# Interface substitutions in a nanobody designed against DDX41

The target was the helicase ATP-binding domain of human DDX41, a probable ATP-dependent RNA helicase.

Target sequence: IPTILSGRDMIGIAFTGSGKTLVFTLPVIMFCLEQEKRLPFSKREGPYGLIICPSRELARQTHGILEYYCRLLQEDSSPLLRCALCIGGMSVKEQMETIRHGVHMMVATPGRLMDLLQKKMVSLDICRYLALDEADRMIDMGFEGDIRTIFSYFKGQRQTLLFSATMPKKIQNFAKSALVKPVTI

Starting nanobody, numbered sequentially: DVQLVESGGGLVQPGGSLRLSCAASGFTTSPLFMGWFRQAPGKEREFIGAILISSGTKFYAVSVKGRFTISRDNSKNTLYLQMNSLRPEDTAVYYCAAYVIGGGIISLGGYYWGQGTLVTVSS

Predicted starting complex, target first:
């Protein structure tokens, strides 16, 4: 019901370029800032927020935008927010150096993330925010099973943000199973 | 129903000032943040600035930092955008937005948008 009522009010969601990325990265940044102000991180904790992307290039782009806005917040005397990039083709050592000090946010591709989770080098125990970027593309590429496996590493309740250019029945069904008890009626 | 209604747009000369208002109603859960976006003809919608509702923390796009100020009147549930030192490139339709965590099965960002108010900066 709420999704039907907000359909027309969401015309601007079909952004392209920097506006599109900001629309879903801004919520993660604000959520992490709220959590840090409520209970600052200990070392080796995190992430609170996770963005999963279908490709390394999109992950790099998204990470760059997060880093840019985290720097803006730090300039205004806000707490330092740390963001890690978790993709194939980068040194595991390089990725772990950022993660070791605790991170608020992580941008990842499914393969490298699963590798690090299986090796217990990353934990999703305190992760409470999950964004799936280009979910329609990830499902079409056959990553549904991988994403569900990653879900099994969460220990608590989470808020899931699903970003998709299209919402065919297949994507709607996946989204329904990915959301924890969505409000209806 | 959630409603966001912008007002205060109009024609203003370069160097002038304008204050936009956004009246918000119908929220059952407090938004995580509210903010302003704009869209010039033929261009993508551009982020201007936002305020985190719980702490009042604000931040702004580089293009408007120092010239625009966001404020909020909690008693009237109204968000404001004070625009100073306006330039012709600030001409756009300005949109108020609110983000609510946990928005339904369609995760189109969880945003609610107003209809927009036109600001024209021209001599």
């Amino acid at each position: 019901i709420p999704t039907i009522l907000s359909g027309r009010d969401m015309i601007g969601i079909a952004f392209t370029g920097s506006g599109k990325t900001l629309v879903f990265t801004l919520p993660v940044i604000m959520f992490c800032l709220e959590q840090e102000k409520r209970l600052p991180f200990s070392k080796r904790e995190g992430p609170y927020g996770l963005i999963i992307c279908p490709s390394r290039e999109l992950a790099r782009q998204t990470h760059g935008i997060l880093e840019y806005y985290c720097r803006l917040l730090q300039e205004d005397s806000s707490p330092l927010l740390r963001c890690a990039l978790c993709i194939g083709g980068m040194s595991v050592k390089e990725q772990m150096e950022t993660i070791r000090h605790g991170v608020h946010m992580m941008v990842a591709t499914p393969g490298r993330l699963m590798d690090l989770l299986q090796k217990k080098m990353v934990s999703l125990d305190i992760c409470r925010y999950l964004a799936l970027d280009e979910a329609d593309r990830m499902i079409d590429m056959g990553f549904e099973g991988d994403i569900r496996t990653i879900f099994s590493y969460f220990k608590g309740q989470r808020q899931t943000l699903l970003f998709s250019a299209t919402m065919p029945k297949k994507i709607q069904n996946f989204a329904k199973s990915a959301l924890v008890k969505p409000v209806t009626i | 129903d959630v409603q966001l209604v912008e007002s205060g747009g109009g024609l203003v000369q370069p160097g002038g000032s304008l204050r936009l208002s956004c009246a918000a109603s119908g929220f059952t859960t407090s938004p995580l943040f509210m903010g302003w976006f704009r869209q010039a003809p033929g261009k993508e919608r551009e982020f201007i600035g936002a305020i985190l509702i719980s702490s009042g923390t604000k931040f702004y796009a580089v293009s408007v930092k120092g010239r625009f100020t966001i404020s909020r009147d909690n008693s009237k549930n109204t968000l404001y955008l004070q625009m100073n030192s306006l330039r012709p490139e600030d001409t756009a339709v300005y949109y108020c937005a609110a983000y609510v965590i946990g928005g339904g099965i369609i995760s189109l960002g969880g945003y609610y948008w107003g209809q927009g108010t036109l600001v024209t900066v021209s001599s």

All structures and changes in binding described here were predicted by computation, and none was measured.

## The CDR3 and CDR2 loops

The first substitution, p.Leu108Pro, replaced a CDR3 leucine that rested against target Met10. Placed in the starting design, it left predicted binding about where it was, and was set aside. The proline only grazed target Leu5, while the binder shifted and its Gly109 formed a backbone hydrogen bond with target Ser6. Gains and losses may have cancelled.

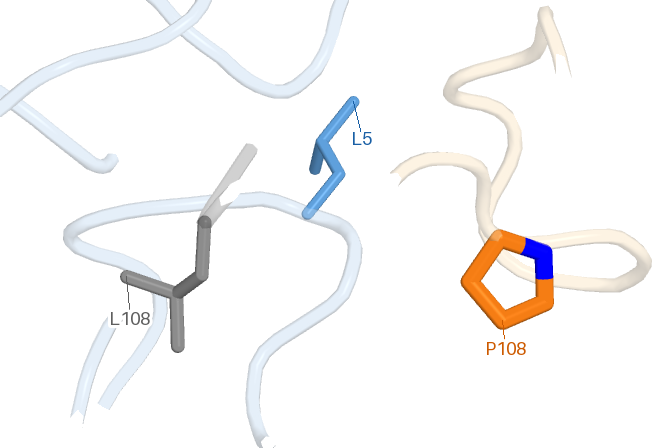
The p.Leu108Pro site near target Leu5, with the old binder overlaid on the new pose, the old side chain gray, the new one orange and target residues blue. In every panel, a dashed line is a polar contact in that particular model; the discussion ignores those that don't recur across predictions.

Also in CDR3, p.Ile105Tyr replaced an isoleucine lying against target Leu179. On evaluation, this variant was predicted to bind slightly more strongly, and it became the parent sequence, the design on which further substitutions were made. The tyrosine only brushed Leu179, although binder Leu52 gained contact with target Glu34. The local contacts did not explain the improvement.

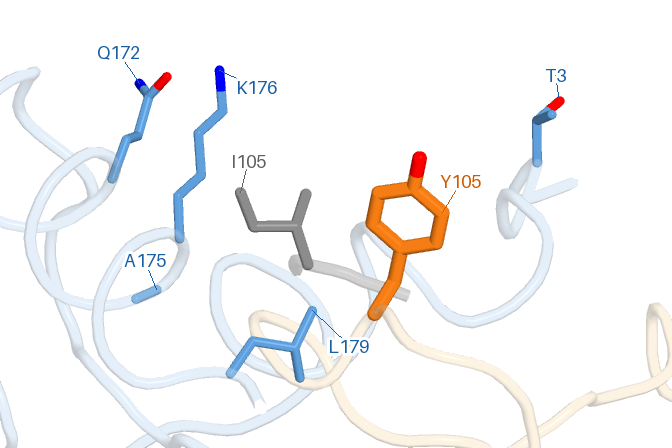
The p.Ile105Tyr site with target Thr3, Gln172, Ala175, Lys176 and Leu179.

In CDR2, p.Ser54Arg replaced a serine in marginal contact with target Glu34. The variant looked neutral in the prediction and was not retained. The arginine lay against target Arg38, where repulsion between positive charges may have offset the added packing, and the repositioned binder lost CDR3 contacts with target Gln159.

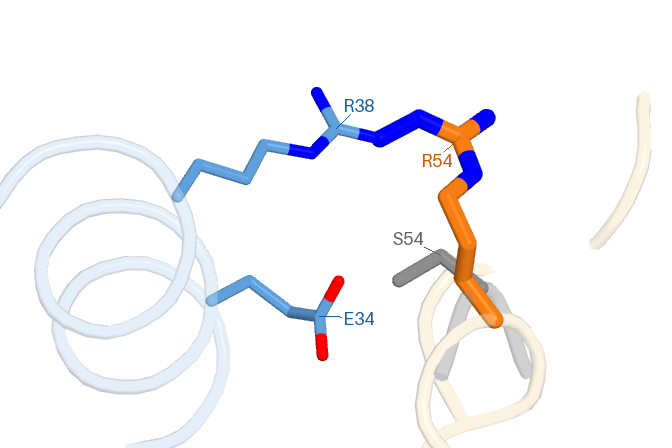
The p.Ser54Arg site with target Glu34 and Arg38.

The substitution p.Tyr105Leu removed the CDR3 tyrosine that skimmed target Leu179. Computed affinity appeared similar to that of the parent sequence, so tyrosine stayed. The leucine met target Ile185 in an altered pose, which seemed to trade contacts around target Met30 and Glu34 for others at Ile1.

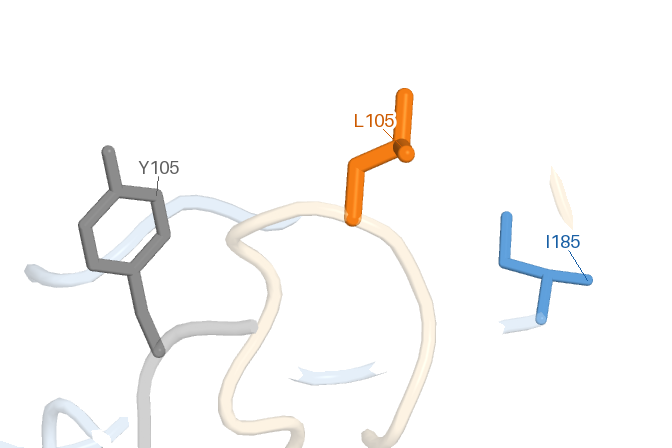
The p.Tyr105Leu site near target Ile185, with the old binder overlaid on the new pose.

With p.Thr57Ser, a methyl group was removed from a CDR2 residue that hydrogen-bonded to target Lys37. Modelled binding stayed much the same, and threonine was kept. The serine preserved the bond despite a change of pose, suggesting that the hydroxyl mattered more than the methyl.

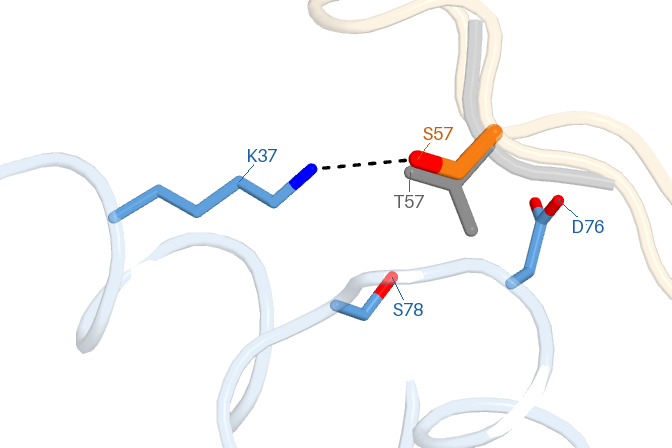
The p.Thr57Ser site with target Lys37, Asp76 and Ser78, the old binder overlaid on the new pose.

Next, p.Gly109Ser added a side chain to a CDR3 glycine that lightly touched target Gly7 and Leu161. The binder bearing it was predicted to perform like the parent sequence and was not adopted. The serine merely brushed target Leu5 in a shifted pose, apparently adding little to the interface.

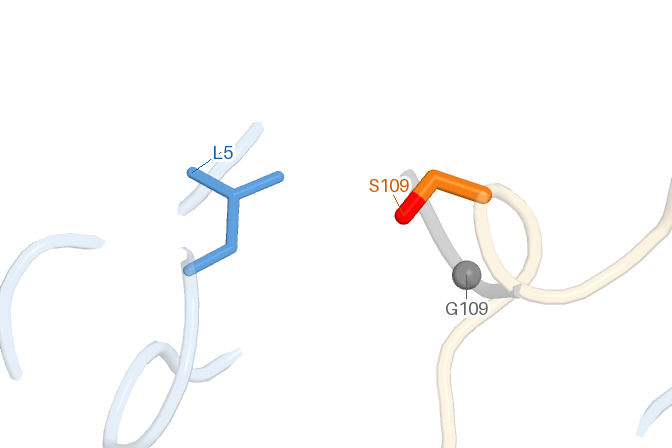
The p.Gly109Ser site near target Leu5, with the old binder overlaid on the new pose.

## The target helix around Met30 and the binder loops

The CDR2 substitution p.Leu52Val shortened a leucine that spanned Met30, Leu33 and Glu34 on a target helix. In the parent sequence it shifted predicted binding unfavorably, and it was rejected. Valine kept Met30 and Glu34 but no longer reached Leu33, and the pose moved. Losing this hydrophobic contact, with no new interaction from the side chain in return, probably contributed.

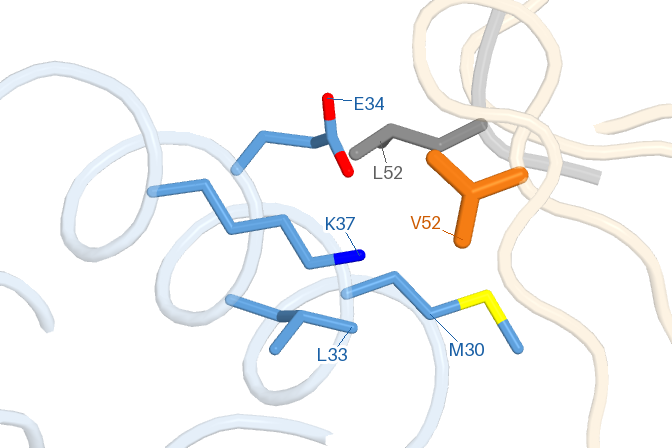
The p.Leu52Val site with target Met30, Leu33, Glu34 and Lys37.

The paired substitutions p.Ser107Val and p.Leu108Gln changed two CDR3 residues, each at the edge of target Leu162. This variant was computed to bind about as strongly as the parent sequence, which was retained. In the new pose, Val107 lay against target Met167 and Gln108 against target Met10, and their backbones hydrogen-bonded to target Gly12 and Ile11, respectively. Why these additions brought no benefit was unclear.

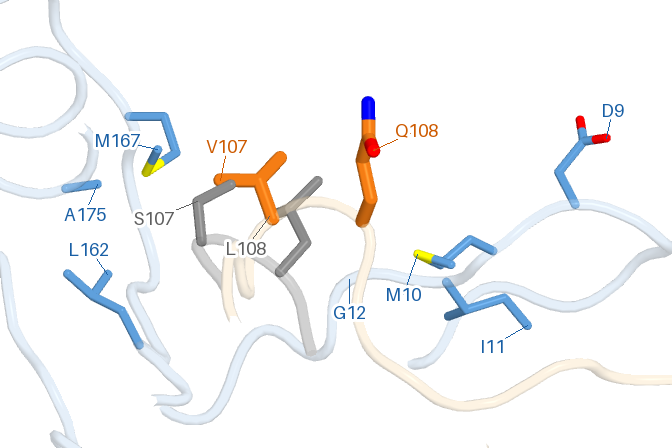
The p.Ser107Val and p.Leu108Gln sites with target residues including Met10, Ile11, Gly12 and Met167.

The substitution p.Ile106Leu moved the branch point of a CDR3 side chain that rested on target Leu179. The predicted result looked like neither gain nor loss, and isoleucine stayed. The leucine contacted target Arg158, Thr160, Ala178 and Leu179 and made a backbone hydrogen bond with Arg158. The accompanying shift may have offset this broader packing, since binder Leu52 lost target Glu34.

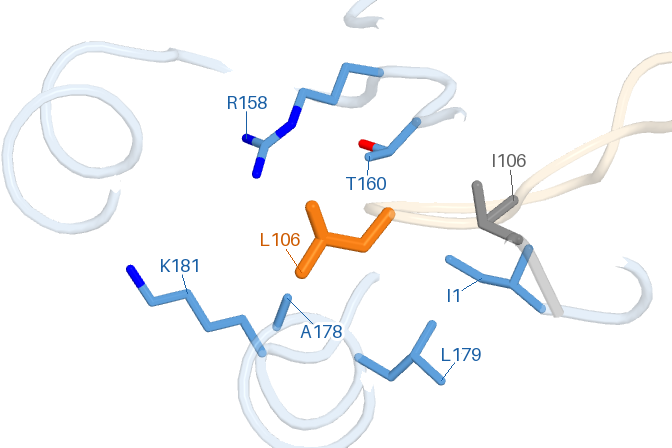
The p.Ile106Leu site with target Arg158, Thr160, Ala178 and Leu179, the old binder overlaid on the new pose.

Two aromatic rings were replaced together in p.Phe33Ser and p.Phe59Ile. In CDR1, Phe33 had covered target Leu26, Pro27 and Met30, while Phe59 in CDR2 had bridged target Met30 and Leu73. Predicted affinity was far lower, and the variant was discarded. Ser33 scarcely reached Met30, and Ile59 settled against target Tyr69 and Leu73 as the binder moved. Poorer coverage of this hydrophobic surface was the likely cause, although the two effects could not be separated.

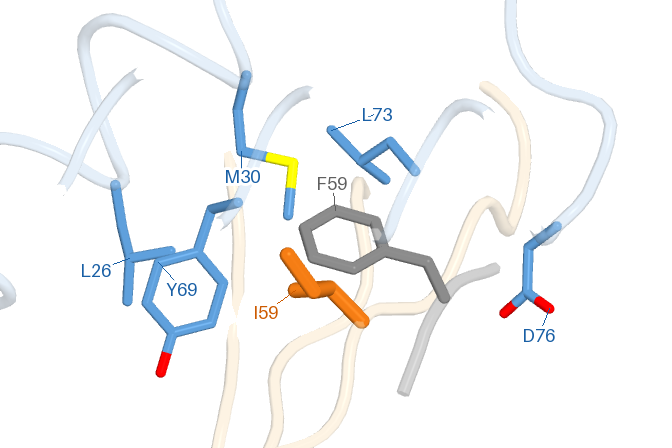
The p.Phe59Ile site with target Leu26, Met30, Tyr69, Leu73 and Asp76.

The substitution p.Ile53Trp enlarged a CDR2 residue that had no persistent contact with the target. Here modelled binding improved, and the variant became the parent sequence. The tryptophan made no lasting contact either, so any effect was presumably indirect. In the altered pose, binder Phe59 gained target Leu72 and binder Val62 engaged target Tyr68, while binder Phe33 lost target Leu26 and Pro27.

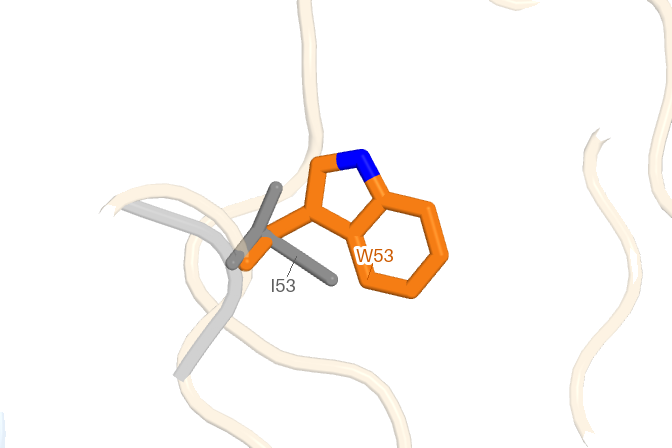
The p.Ile53Trp site, with the old binder overlaid on the new pose and no target residue close enough to draw.

On this background, p.Leu52Thr placed a small polar residue where the CDR2 leucine contacted target Met30 and Leu33. The resulting binder performed like the parent sequence in the prediction, and leucine was kept. Threonine, like valine, touched target Met30 and Glu34 without reaching Leu33, but it also hydrogen-bonded to Glu34. That bond may have compensated, though the two substitutions were tested in different backgrounds.

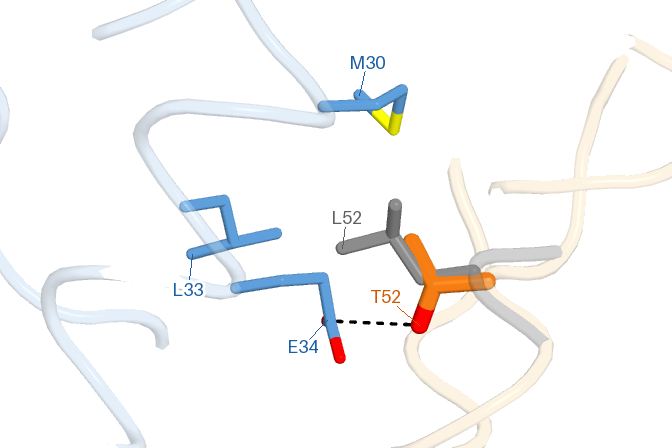
The p.Leu52Thr site with target Met30, Leu33 and Glu34, the old binder overlaid on the new pose.

## CDR3, CDR1 and the surface around target Phe31 and Tyr129

In CDR3, p.Ile101Met replaced an isoleucine that leaned on target Phe31. It left expected binding essentially unchanged and was not carried forward. The longer methionine retained Phe31 and reached target Arg128 and Tyr129. Losses in the shifted pose, including binder Phe37 against target Leu22, may have balanced this gain.

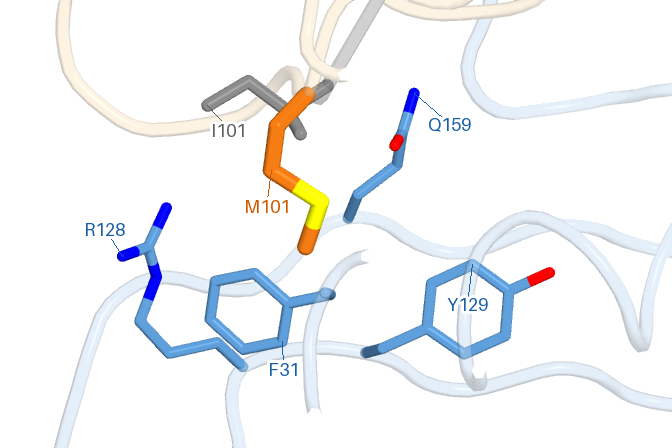
The p.Ile101Met site with target Phe31, Arg128, Tyr129 and Gln159, the old binder overlaid on the new pose.

The substitution p.Gly110Tyr introduced a ring at a CDR3 glycine that grazed target Pro2 and Thr3. This variant was predicted to bind more weakly than the parent sequence and was dropped. The tyrosine lay against target Pro2, Thr3 and Ser6, but binder Leu32 lost target Phe31 and binder Leu108 lost target Tyr129. The loop may have depended on the small size or backbone freedom of glycine.

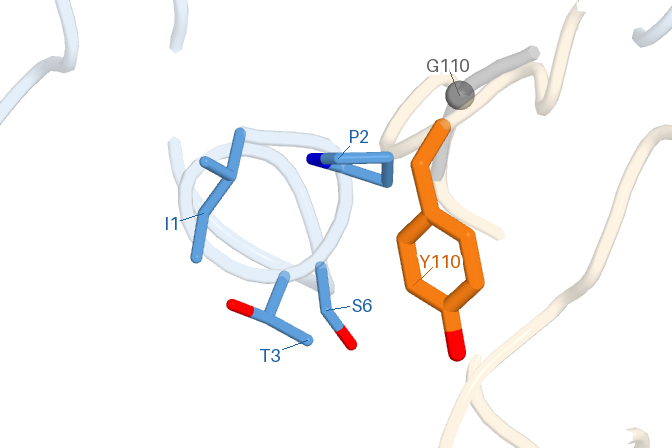
The p.Gly110Tyr site with target Ile1, Pro2, Thr3 and Ser6.

The CDR3 substitutions p.Leu108Pro and p.Gly109Ser were then combined. In the parent sequence, Leu108 contacted target Tyr129, Gln159 and Leu161, with backbone hydrogen bonds to Gly7 and Gln159, while binder Gly109 skimmed target Pro2, Leu5 and Ser6. The pair looked like an improvement in predicted binding, and this variant became the parent sequence.

Pro108 sat against target Met10, Val23 and Ile185, whereas Ser109 had no stable partner. Binder Gly104, Tyr105 and Ile106 also gained contacts with target Tyr129, Gln159 and Phe24, respectively. Proline restricts the backbone and may have seated the loop on this largely hydrophobic surface. Each substitution had been neutral alone in an earlier background, so the benefit presumably required their pairing, the intervening changes, or both.

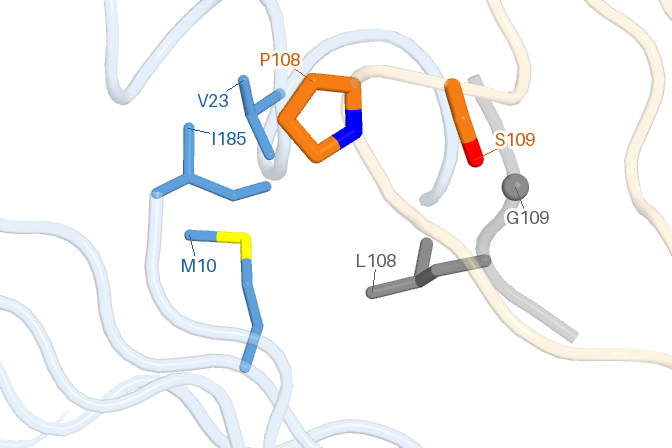
The p.Leu108Pro and p.Gly109Ser sites with target Met10, Val23 and Ile185, the old binder overlaid on the new pose.

Another CDR3 pair comprised p.Gly104Tyr and p.Tyr111Leu. The Gly104 backbone had hydrogen-bonded to target Tyr129, and Tyr111 had both rested on target Leu22 and bonded to its backbone. Computed affinity appeared lower, and the parent sequence stood. Tyr104 kept the backbone bond, contacted target Thr3, Phe31 and Glu34, and hydrogen-bonded to Glu34 and Arg38. Leu111 still touched Leu22 but lacked the hydrogen bond. That loss, or the separation of binder Phe33 from target Met30, may have outweighed the gains, but neither substitution was tested alone.

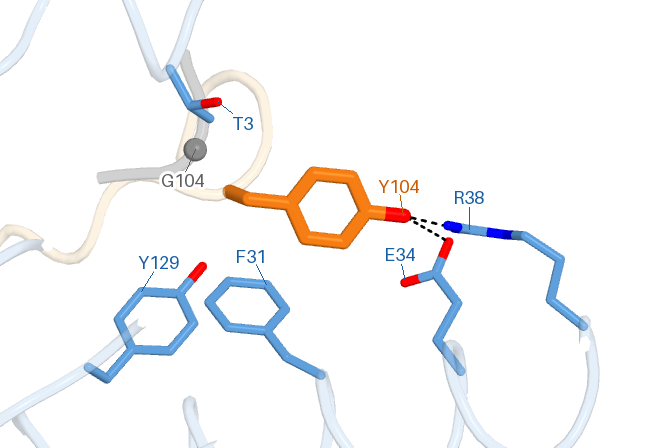
The p.Gly104Tyr site with target Thr3, Phe31, Glu34, Arg38 and Tyr129.

The reversion p.Pro108Leu removed the CDR3 proline from its site on target Met10, Val23 and Ile185, leaving binder Ser109 in place. Modelled binding became far worse, and proline was retained. The leucine instead met target Asp9, Leu162 and Met167, and framework Phe37 of the displaced binder lost target Leu22 and Leu26. This comparison isolated the proline as important in this background, probably through the shape it gave the loop.

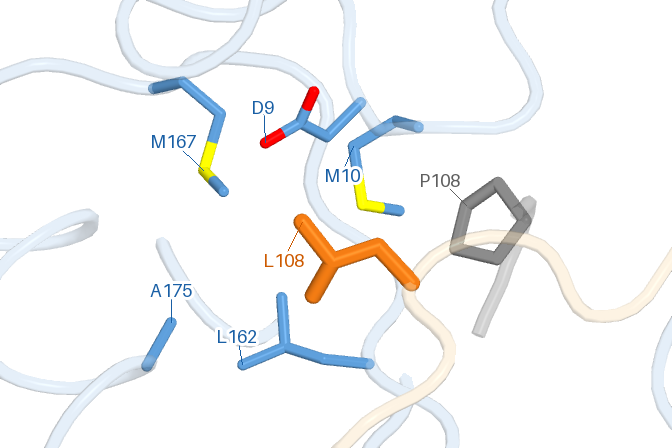
The p.Pro108Leu site with target Asp9, Met10, Leu162 and Met167, the old binder overlaid on the new pose.

The CDR3 substitution p.Ile101Met recurred, with the isoleucine now only brushing target Phe31 and Tyr129. The binder bearing it was predicted to underperform the parent sequence by a wide margin and was rejected. Methionine pressed against target Phe31, Tyr129 and Gln159, but the pose changed, costing framework contacts with target Leu22 and Tyr69 and the bond between binder Ser54 and target Glu34. Because the same substitution had earlier been neutral, the proline-containing loop may have been less able to accommodate it.

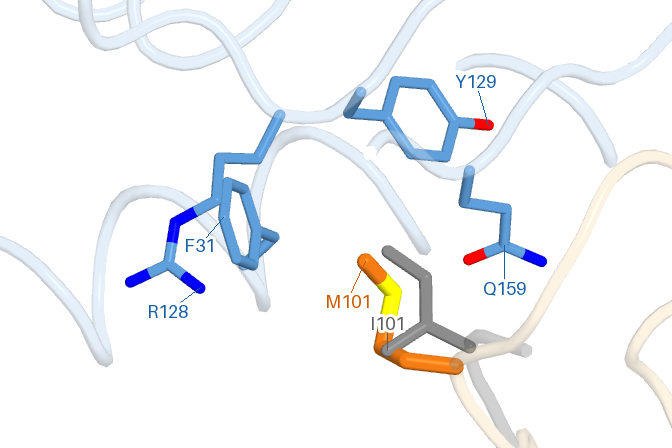
The p.Ile101Met site with target Phe31, Arg128, Tyr129 and Gln159, the old binder overlaid on the new pose.

In CDR1, p.Leu32Tyr replaced a leucine seated against target Met30 and Phe31. It shifted predicted binding very unfavorably and was not kept. The tyrosine retained both partners and added target Glu34, while binder Phe37 lost target Leu26 and binder Ile106 lost target Leu161. The larger, more polar ring may have fitted poorly, although the contacts did not account for so large a penalty.

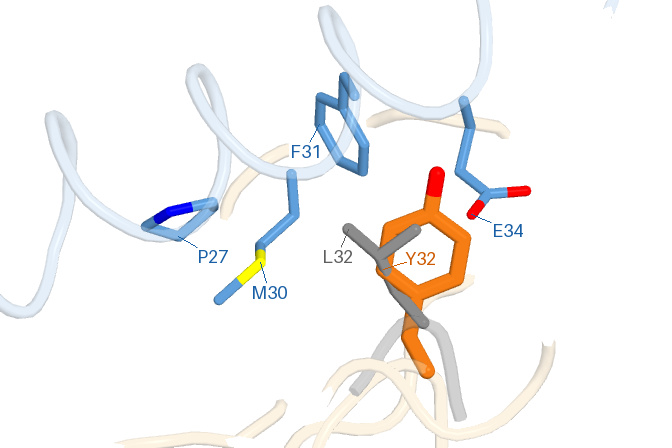
The p.Leu32Tyr site with target Pro27, Met30, Phe31 and Glu34.

## The interface as a whole

The best design carried p.Ile53Trp, p.Ile105Tyr, p.Leu108Pro and p.Gly109Ser. It was predicted to bind far better than the starting nanobody, and its interface was modelled with confidence.

Final sequence: DVQLVESGGGLVQPGGSLRLSCAASGFTTSPLFMGWFRQAPGKEREFIGAILWSSGTKFYAVSVKGRFTISRDNSKNTLYLQMNSLRPEDTAVYYCAAYVIGGGYISPSGYYWGQGTLVTVSS

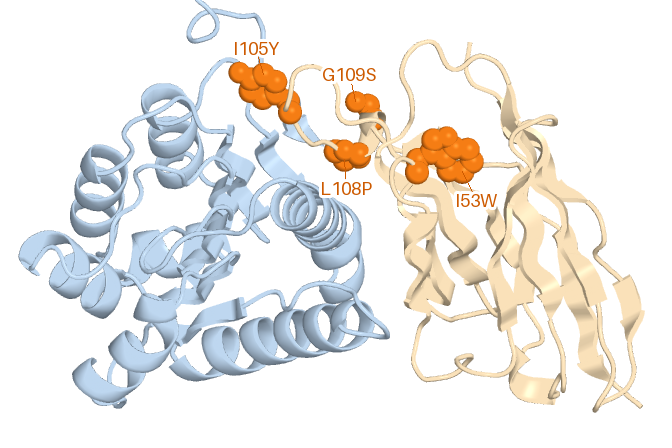
The final complex, with the target pale blue, the binder pale orange and side chains that differ from the start as orange spheres.

The predictions favored hydrophobic coverage of the target helices. Binder Leu32, Phe33, Leu52 and Phe59 converged on target Met30, while framework Phe37, Tyr111 of CDR3 and framework Trp113 covered target Leu22. Polar contacts bordered this patch, with binder Ser54 bonding to target Glu34, binder Lys65 pairing with target Glu75, and either threonine or serine at position 57 engaging target Lys37.

In CDR3, the favored arrangement placed Pro108, alongside Ser109, against target Met10, Val23 and Ile185, with the aliphatic binder residue Ile106 among target Phe24, Pro27, Tyr129 and Leu161. Tyrosine at binder position 105 gave a slight predicted gain and tryptophan at 53 a clearer one, neither explained by direct contact when introduced.

The predictions argued against tyrosine at binder positions 32 or 110, valine at 52, the joint loss of the rings at 33 and 59, and p.Gly104Tyr combined with p.Tyr111Leu. Once Pro108 and Ser109 were present, they also strongly disfavored leucine at 108 and methionine at 101. Overall, they favored preserving the hydrophobic patch and the seating of CDR3 over adding contacts at any single side chain.